# Mutating a nanobody against a DUF2442 domain-containing protein

The target, a DUF2442 domain-containing protein from Flavobacteriaceae: MNTVVDSNIKINKVFFRDEKVFFDLEDGREIGAPLKWYPKLLNASEKERLNFSISPSGYGVHWKELDEDLSAYGMLHYNQELNTQSR

The starting binder, a 120-residue nanobody: EVQLLESGGGLVQPGGSLRLSCAASGFTLSRHHMSWVRQAPGKGPEWVSAIYGFSDPTDYADSVKGRFTISRDNSKNTLYLQMNSLRAEDTAVYYCAKGGFSSLDSVSYRGQGTLVTVSS

Here is the predicted structure of the unmutated complex.
């Protein structure tokens, strides 16, 4: 039953609520982060936010129109300097 | 501006190996999901492999698992695809792509491609 934070945690669903982006994970957890961590998502229309794809194994999410990439690992290990200063 | 430049394609015999390279500019490669997508002549595009940003997990289509290895060298901002045990059905134009997981239409950017031909 020991669980390590694992970069291969599968994302089953992506949704937006209360100015946050959320992932439903395969192990039953729901994790979320403020949209202000991700300016491209913050400034996007609802249509653009919903235009995403989840990778075949569920490890990553890509927004084609926004050119933005998120993962469960990245959300849980958010580094503000890397995410706001480097593209 | 984002640019991706593939290289390393060529003619190889069945069972041979090639390493494809993708030089990236205009963004920090290690922070983004990157993929290889291939398109055989007269066929639709097929996703081959992905490497995910931040933590570098990798993923492969079943048809290439155990034969192909995706990697990147962050100091050179370059993505690689090591292709071993090549088969005739691996013949295709291979595209390096930023984002995307199922087709070239789902990627944000891709290169011009590099042709791999596997033939006796």
């Amino acid at each position: 039953m020991n669980t390590v934070v694992d970069s291969n945690i599968k994302i089953n669903k992506v949704f937006f609520r209360d100015e946050k982006v959320f992932f439903d994970l395969e192990d039953g957890r729901e994790i979320g982060a403020p949209l202000k961590w991700y300016p491209k998502l913050l400034n996007a229309s609802e249509k653009e936010r919903l235009n995403f794809s989840i990778s075949p194994s569920g490890y990553g999410v890509h927004w084609k129109e926004l050119d933005e990439d998120l993962s469960a690992y990245g959300m849980l290990h958010y580094n503000q300097e890397l995410n706001t200063q480097s593209r | 501006e984002v640019q991706l430049l593939e290289s390393g394609g060529g003619l190889v015999q069945p069972g041979g190996s090639l390493r494809l390279s993708c030089a990236a500019s205009g963004f920090t490669l290690s922070r983004h999901h990157m993929s290889w997508v291939r398109q055989a002549p007269g066929k639709g595009p097929e996703w081959v492999s992905a490497i995910y940003g931040f933590s570098d997990p990798t993923d492969y289509a079943d048809s290439v698992k155990g034969r192909f290895t995706i990697s990147r060298d962050n100091s050179k901002n370059t993505l690689y695809l090591q292709m071993n045990s090549l088969r005739a059905e691996d013949t295709a134009v291979y595209y390096c792509a930023k984002g995307g997981f199922s087709s070239l239409d789902s990627v944000s950017y891709r290169g011009q491609g590099t042709l791999v031909t596997v033939s006796s």

The site includes a target loop from Ser53 to Gly60, strand residues such as His62, Asp67 and Asp69, and a helical patch at Tyr73 and Gly74. All three binding loops of the nanobody, CDR1 to CDR3, reach it. Numbering is sequential along each chain and follows no antibody scheme.

Every structure and binding outcome here is computed, and none is measured. Each variant mutates the working design, meaning the best binder so far, and is compared with it.

## Tyr52 to Asp

Tyr52 in CDR2 hydrogen-bonds to target Ser55 and lies against Ser55, Tyr59 and Gly60. Is Asp here a good or bad idea for binding?

Prediction: A bad idea; modelled binding drops sharply. No reliable pose emerges, but a short, charged side chain probably cannot cover the loop as the ring does.

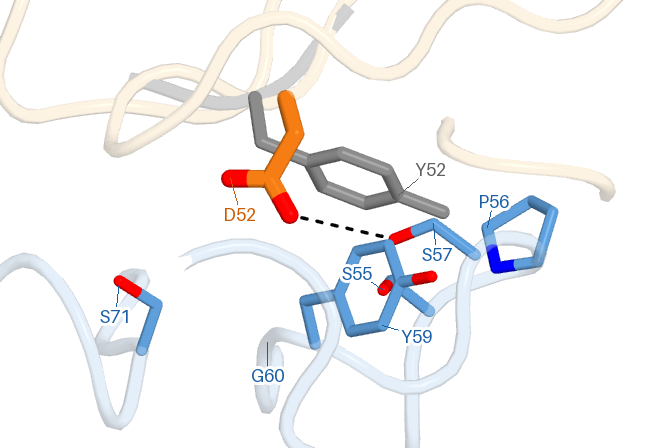
Tyr52 to Asp near target Ser55, Tyr59 and Gly60, with the old side chain gray, the new one orange and target residues blue. Only one of the repeated predictions is pictured each time, with dashes for its possible hydrogen bonds; some don't hold up in repeat predictions, and the text doesn't count them.

## His33 to Trp, Tyr52 to Phe, Gly100 to His

His33 in CDR1 touches target Gly60 and hydrogen-bonds with Asp69 and Leu70. Tyr52 bonds to target Ser55, and Gly100 in CDR3 grazes target His62. Where does this variant stand?

Prediction: Behind the working design. Its placement is uncertain. Added bulk or the missing hydroxyl could be responsible.

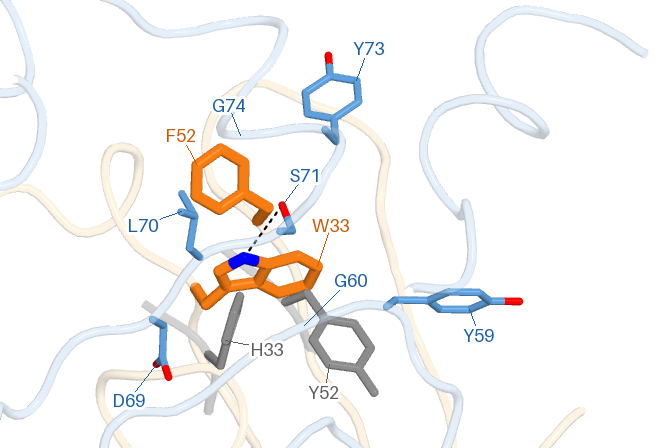
His33 to Trp and Tyr52 to Phe near target Gly60, Asp69 and Leu70.

## Phe27 to Glu, Tyr52 to Val, Phe101 to Tyr

Phe27 in CDR1 has no steady contact, Tyr52 covers the target loop, and Phe101 in CDR3 rests on that loop and target Val61 and His62. What would you expect from these mutations?

Prediction: Expect weaker binding. With no dependable pose, the three effects cannot be separated.

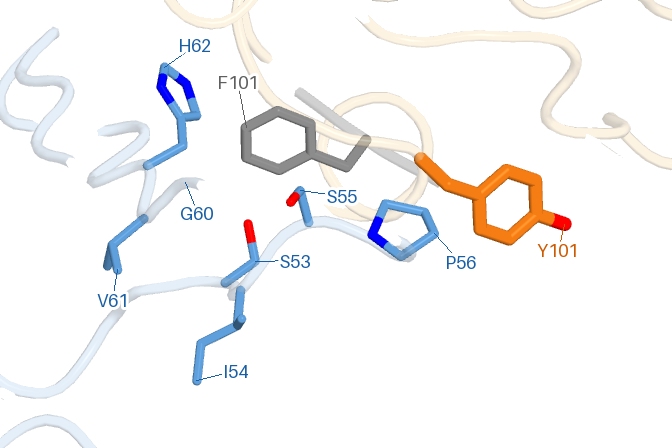
Phe101 to Tyr near target Ser53, Pro56 and His62.

## His32 to Asn, His33 to Gln, Ser55 to Tyr

Both CDR1 histidines hydrogen-bond with target Asp69, His33 through its backbone. The binder's Ser55, in CDR2, touches target Tyr73. Do these mutations weaken or strengthen the grip?

Prediction: They greatly weaken the computed grip. No clear pose forms; the amides may fail to reproduce the fit of the histidine rings, or the tyrosine may crowd the helix.

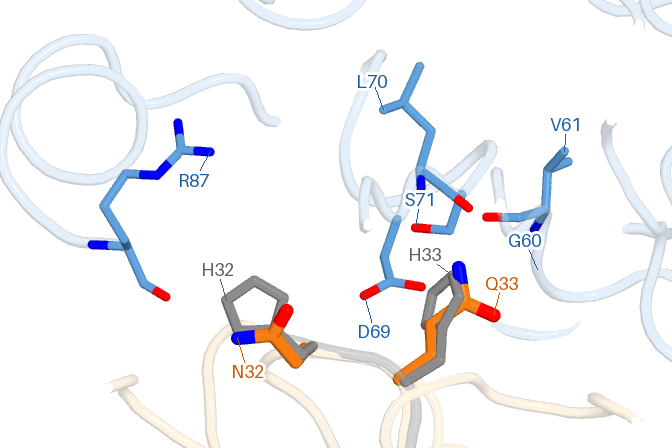
His32 to Asn and His33 to Gln, overlaid on the earlier pose, near target Asp69 and Leu70.

## Arg31 to Thr, Tyr52 to Pro, Asp59 to Gln

Arg31 in CDR1 reaches target Leu82 and Ser86. In CDR2, Tyr52 hydrogen-bonds to target Ser55 and Asp59 to target Ser57. Is replacing all three a good or bad idea?

Prediction: A bad idea; predicted affinity falls steeply. The pose is unresolved, plausibly because two links to the same loop change at once.

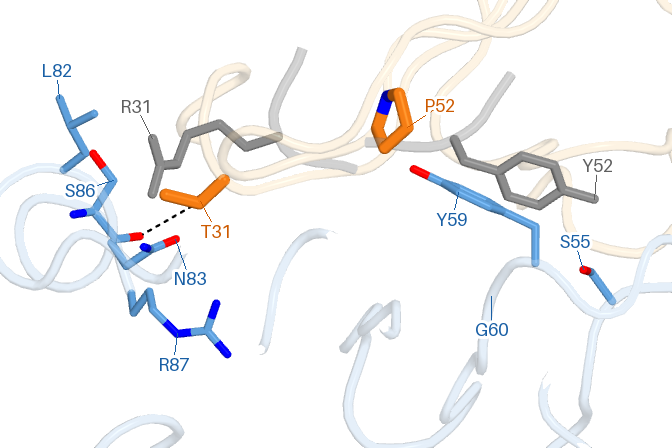
Arg31 to Thr and Tyr52 to Pro near target Ser55, Tyr59 and Leu82.

## Phe54 to His

Phe54 in CDR2 sits against target Gly74. Where does histidine leave the binder?

Prediction: Behind the working design. The new contacts are uncertain, but the surface at this helical glycine may prefer a less polar ring.

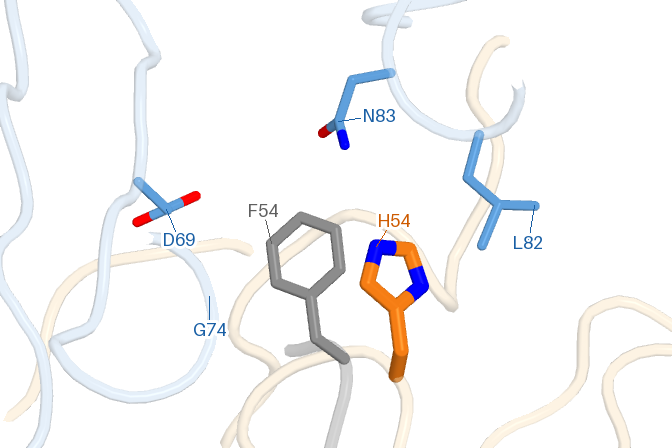
Phe54 to His near target Gly74 and Leu82.

## Gly53 to Gln

Gly53 in CDR2 makes no lasting contact with the target. What would you expect from glutamine?

Prediction: Expect stronger binding. Gln53 hydrogen-bonds to the backbone of target Asp69 and Ser71 and to the Ser71 side chain, and nestles against Leu70 and Ser71. It seems to fill unused space with an amide that can both donate and accept hydrogen bonds. The working design now carries Gln53.

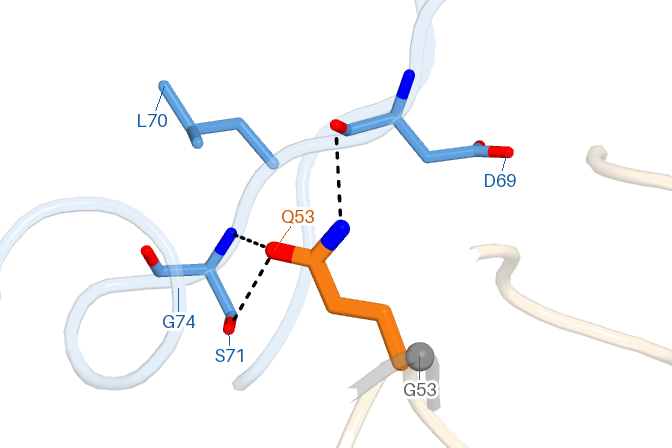
Gly53 to Gln near target Asp69, Leu70 and Ser71.

## Gly99 to Thr

Gly99 in CDR3 only brushes target His62 and Asp69. Does threonine weaken or strengthen the grip?

Prediction: It weakens the modelled grip. Thr99 meets target His62, and His33 regains a backbone bond to target Asp69. However, Phe101 loses target Gly60 and His62, and framework Trp47 loses target Pro56. The added bulk probably displaces useful packing.

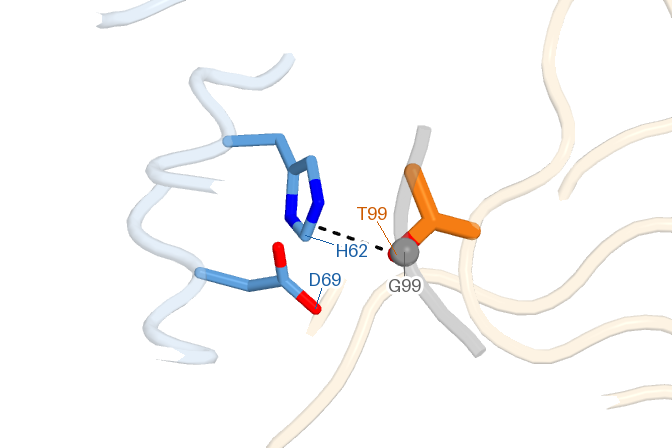
Gly99 to Thr near target His62 and Asp69.

## Asp59 to Asn

Asp59 hydrogen-bonds to both the backbone and side chain of target Ser57. Is its neutral counterpart a good or bad idea?

Prediction: A bad idea; computed binding drops sharply, leaving no trustworthy pose. Size hardly changes, which suggests that the carboxylate matters, with both oxygens able to accept hydrogen bonds.

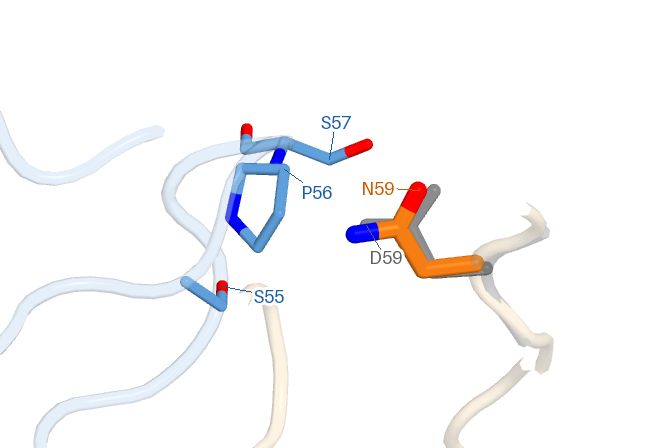
Asp59 to Asn, overlaid on the earlier pose, near target Pro56 and Ser57.

## Phe101 to His

Phe101 now lies against target Ile54, Ser55, Pro56, Gly60 and His62. Where does the histidine variant stand?

Prediction: Far behind the working design. It cannot be placed reliably. A smaller, more polar ring likely covers this broad patch poorly.

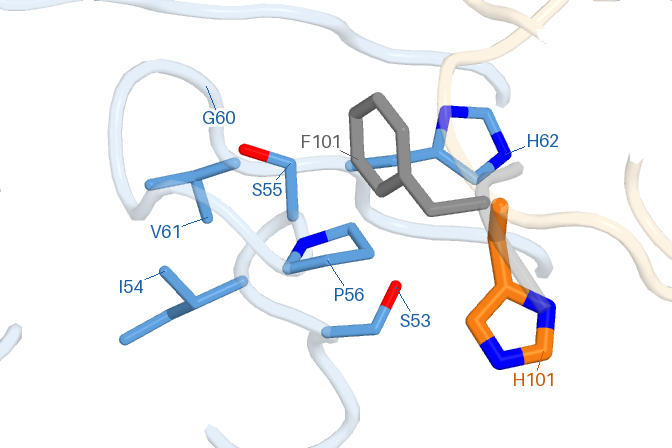
Phe101 to His, overlaid on the earlier pose, near target Ile54, Pro56 and His62.

## Asp59 to Glu, Gly99 to Arg, Ser108 to Arg

Asp59 holds target Ser57, Gly99 skims target His62 and Asp69, and Ser108 in CDR3 hydrogen-bonds to target His62 and Asp67. What would you expect from lengthening all three?

Prediction: Expect much weaker binding. No convincing pose appears. Although the target strand is acidic, the arginines may lack room, and glutamate may overshoot target Ser57.

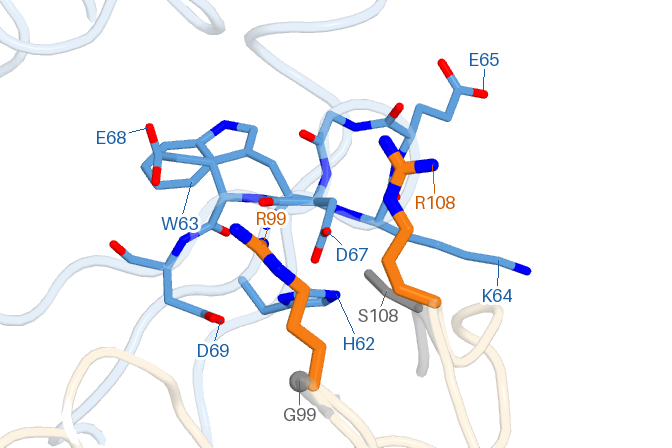
Gly99 to Arg and Ser108 to Arg, overlaid on the earlier pose, near target His62, Asp67 and Asp69.

## His33 to Leu

His33 touches target Gly60, Asp69 and Leu70 and hydrogen-bonds to the backbone of Val61 and Leu70. Does leucine weaken or strengthen the grip?

Prediction: It greatly weakens the predicted grip. The pose is uncertain, but leucine's side chain cannot hydrogen-bond and probably leaves those backbone groups without a partner.

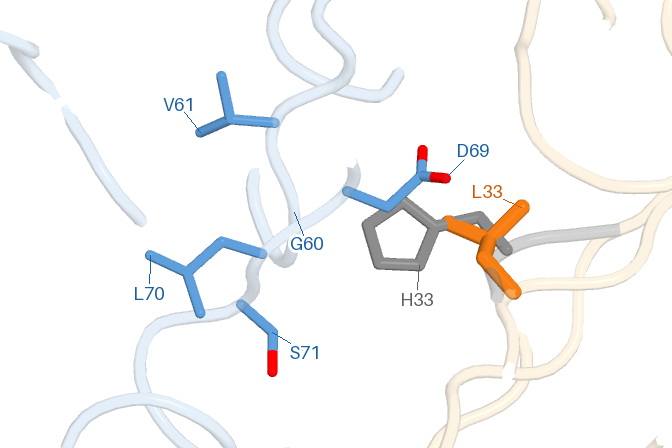
His33 to Leu near target Val61, Asp69 and Leu70.

## Arg31 to Ser, Asp59 to Ala, Ser108 to Leu

Arg31 now only grazes target Asn83, Thr84 and Ser86. Asp59 bonds to target Ser57, and Ser108 to target His62 and Asp67. Is this set a good or bad idea?

Prediction: A bad idea; modelled affinity falls a long way, with no settled pose. Removing the hydrogen-bonding groups at binder positions 59 and 108 is a plausible cause.

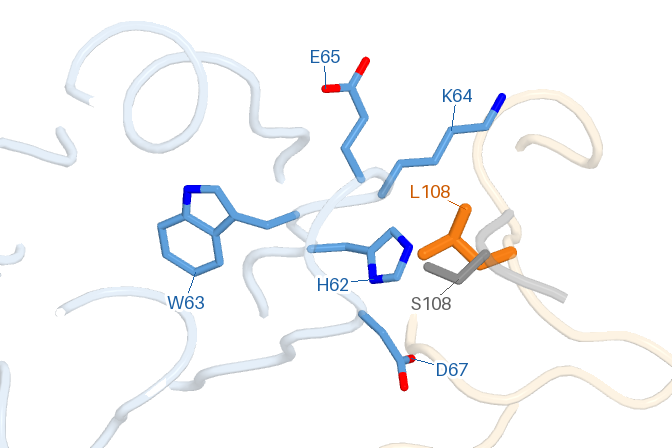
Ser108 to Leu near target His62, Lys64 and Asp67.

## Ser30 to Asn, Tyr52 to Arg, Asp59 to Thr

Ser30 in CDR1 has no stable contact, while Tyr52 and Asp59 hold the target loop at Ser55 and Ser57. Where does this variant stand?

Prediction: Far behind the working design. Its contacts cannot be read, though the two CDR2 mutations are the likelier culprits.

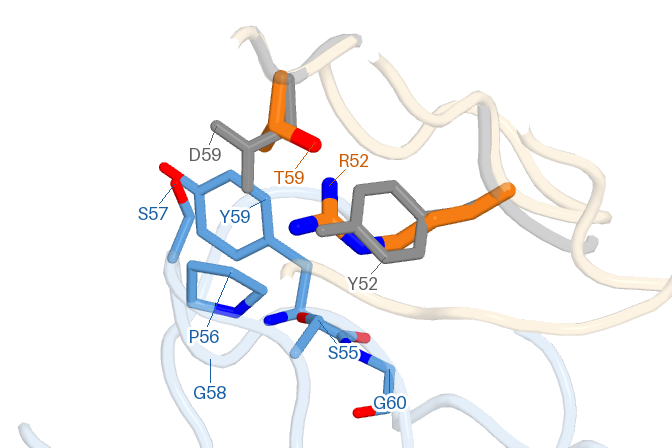
Tyr52 to Arg and Asp59 to Thr, overlaid on the earlier pose, near target Ser55, Ser57 and Tyr59.

## Asp59 to Tyr

The binder's Asp59 hydrogen-bonds to target Ser57. What would you expect from an aromatic ring here?

Prediction: Expect much weaker binding, with no clear pose. As with asparagine, loss of the compact carboxylate is the likely reason.

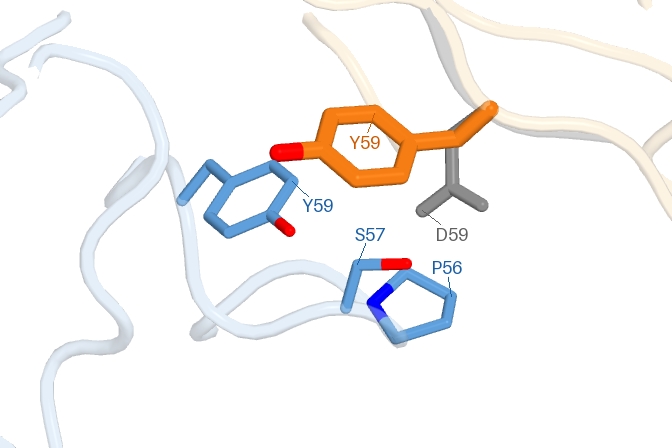
Asp59 to Tyr, overlaid on the earlier pose, near target Pro56, Ser57 and Tyr59.

## Phe101 to Trp

Phe101 spans target Ile54, Ser55, Pro56, Gly60 and His62. Does tryptophan weaken or strengthen the grip?

Prediction: It strengthens the computed grip. Trp101 keeps those contacts, reaches target Val61 and hydrogen-bonds to target Ser53. The indole probably suits this patch by combining a broad nonpolar face with an NH donor. Trp101 joins Gln53 in the working design.

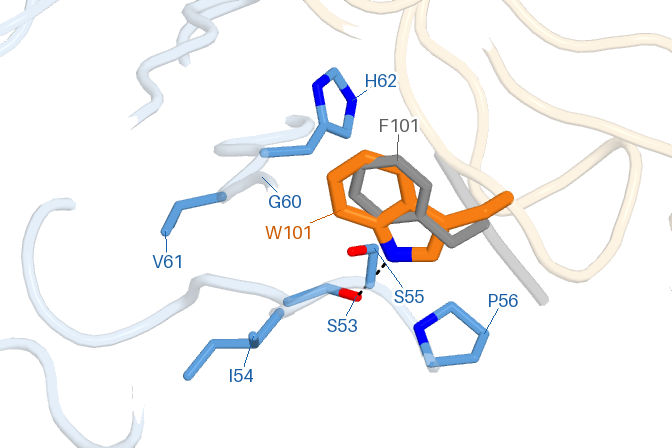
Phe101 to Trp near target Ser53, Pro56 and Val61.

## Asp56 to Gly, Asp105 to Glu, Val107 to Asn

Asp56 in CDR2 has no steady contact. In CDR3, the Asp105 backbone hydrogen-bonds to target Lys64, which Val107 just brushes. Are these mutations a good or bad idea?

Prediction: A good idea; predicted affinity rises, and all three enter the working design. Gly56 only grazes target Ser7, while Glu105 and Asn107 make no lasting contact, so their own contacts do not explain the gain.

Elsewhere, His32 and Lys98 gain packing against target Asp67, and Phe54 against target Glu81. Arg31 loses a salt bridge to target Glu68, His33 its packing with target Leu70, and Trp101 its contact with target Val61.

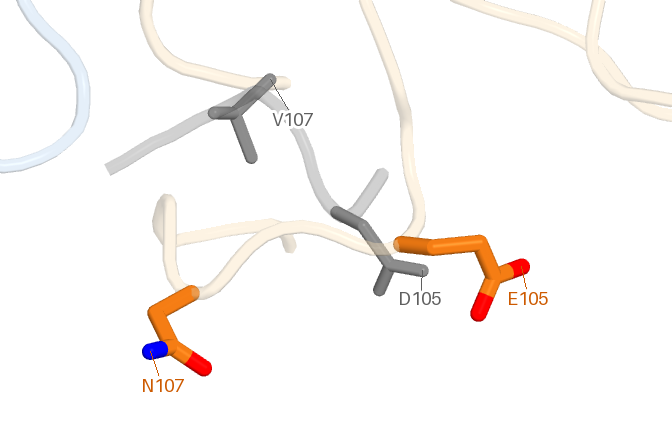
Asp105 to Glu and Val107 to Asn, with no target residue close enough to draw.

## His33 to Phe, Phe54 to Tyr, Trp101 to Gly

His33 bonds to the backbone of target Val61 and Leu70. Phe54 rests on target Tyr73, Gly74 and Glu81, and Trp101 covers the patch around target Pro56. Where does this variant stand?

Prediction: Far behind the working design. The binder shifts. Phe33 packs without hydrogen bonds, Tyr54 moves to target Leu82 and Asn83, and Gly101 holds nothing steadily. Gln53 also loses its bond to the target Ser71 side chain. Losing the indole probably hurts, though its share is not isolated.

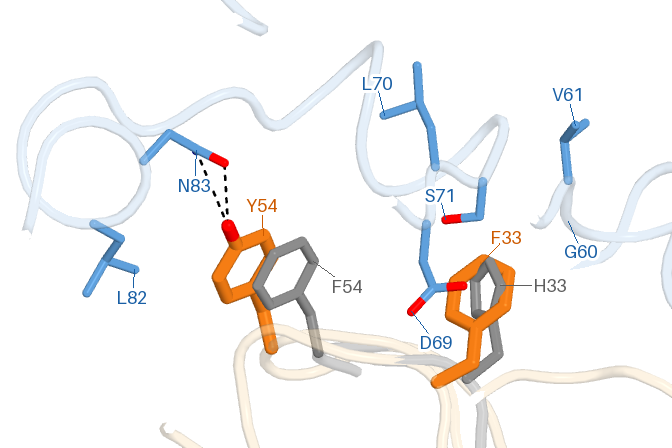
His33 to Phe and Phe54 to Tyr near target Asp69, Leu70, Leu82 and Asn83.

## Tyr52 to Leu

Tyr52 still bonds to target Ser55 and lies against Ser55, Tyr59 and Gly60. What would you expect from leucine?

Prediction: Expect much weaker binding. Leu52 keeps target Tyr59 and Gly60 but loses Ser55. The binder's His32 and His33 lose packing too, despite added contacts from Asp59 and Trp101. Nonpolar bulk alone seems unable to replace tyrosine's reach and hydroxyl.

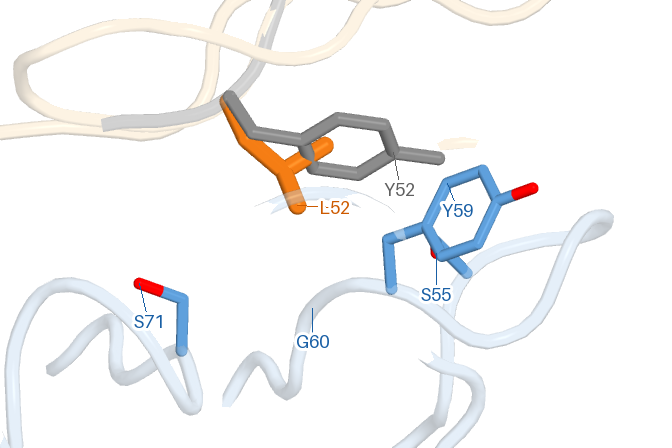
Tyr52 to Leu near target Ser55, Tyr59 and Gly60.

## The final design

The best design carries Gly53 to Gln, Asp56 to Gly, Phe101 to Trp, Asp105 to Glu and Val107 to Asn. It is predicted to bind far better than the start, with a confidently modelled interface.

Its sequence: EVQLLESGGGLVQPGGSLRLSCAASGFTLSRHHMSWVRQAPGKGPEWVSAIYQFSGPTDYADSVKGRFTISRDNSKNTLYLQMNSLRAEDTAVYYCAKGGWSSLESNSYRGQGTLVTVSS

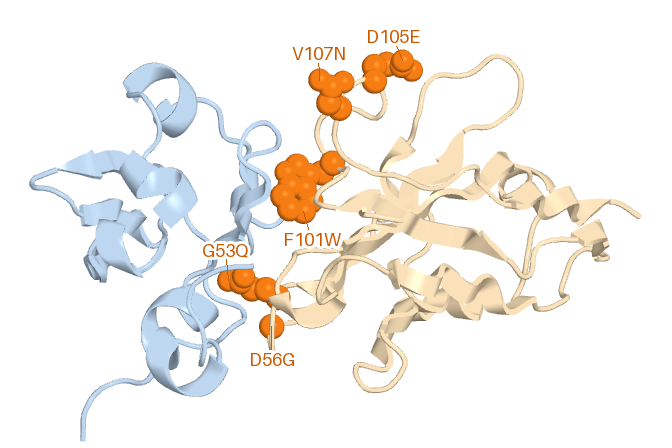
The final complex, with the target pale blue, the binder pale orange and side chains that differ from the start as orange spheres.

## What this target wants from a binder

At the target loop, the predictions favor large aromatics that also hydrogen-bond: Tyr52 for target Ser55 and Trp101 for target Ser53. They also favor a short carboxylate, Asp59, for target Ser57, where even asparagine fares far worse.

Along the strands, they favor polar side chains that pair with the target backbone: His33 for target Val61 and Leu70, and Gln53 for target Asp69 and Ser71. His32 and Lys98 meet the target's acidic Asp69 and Asp67, although neither is tested alone. At the helix, the binder's nonpolar Phe54 is preferred to histidine. Gly56, Glu105 and Asn107 are supported only as a group.

The predictions argue against smaller side chains at binder positions 52 and 101, a nonpolar one at 33, replacing Asp59, or adding bulk at Gly99. They favor keeping the existing anchors while adding hydrogen bonds where there is room.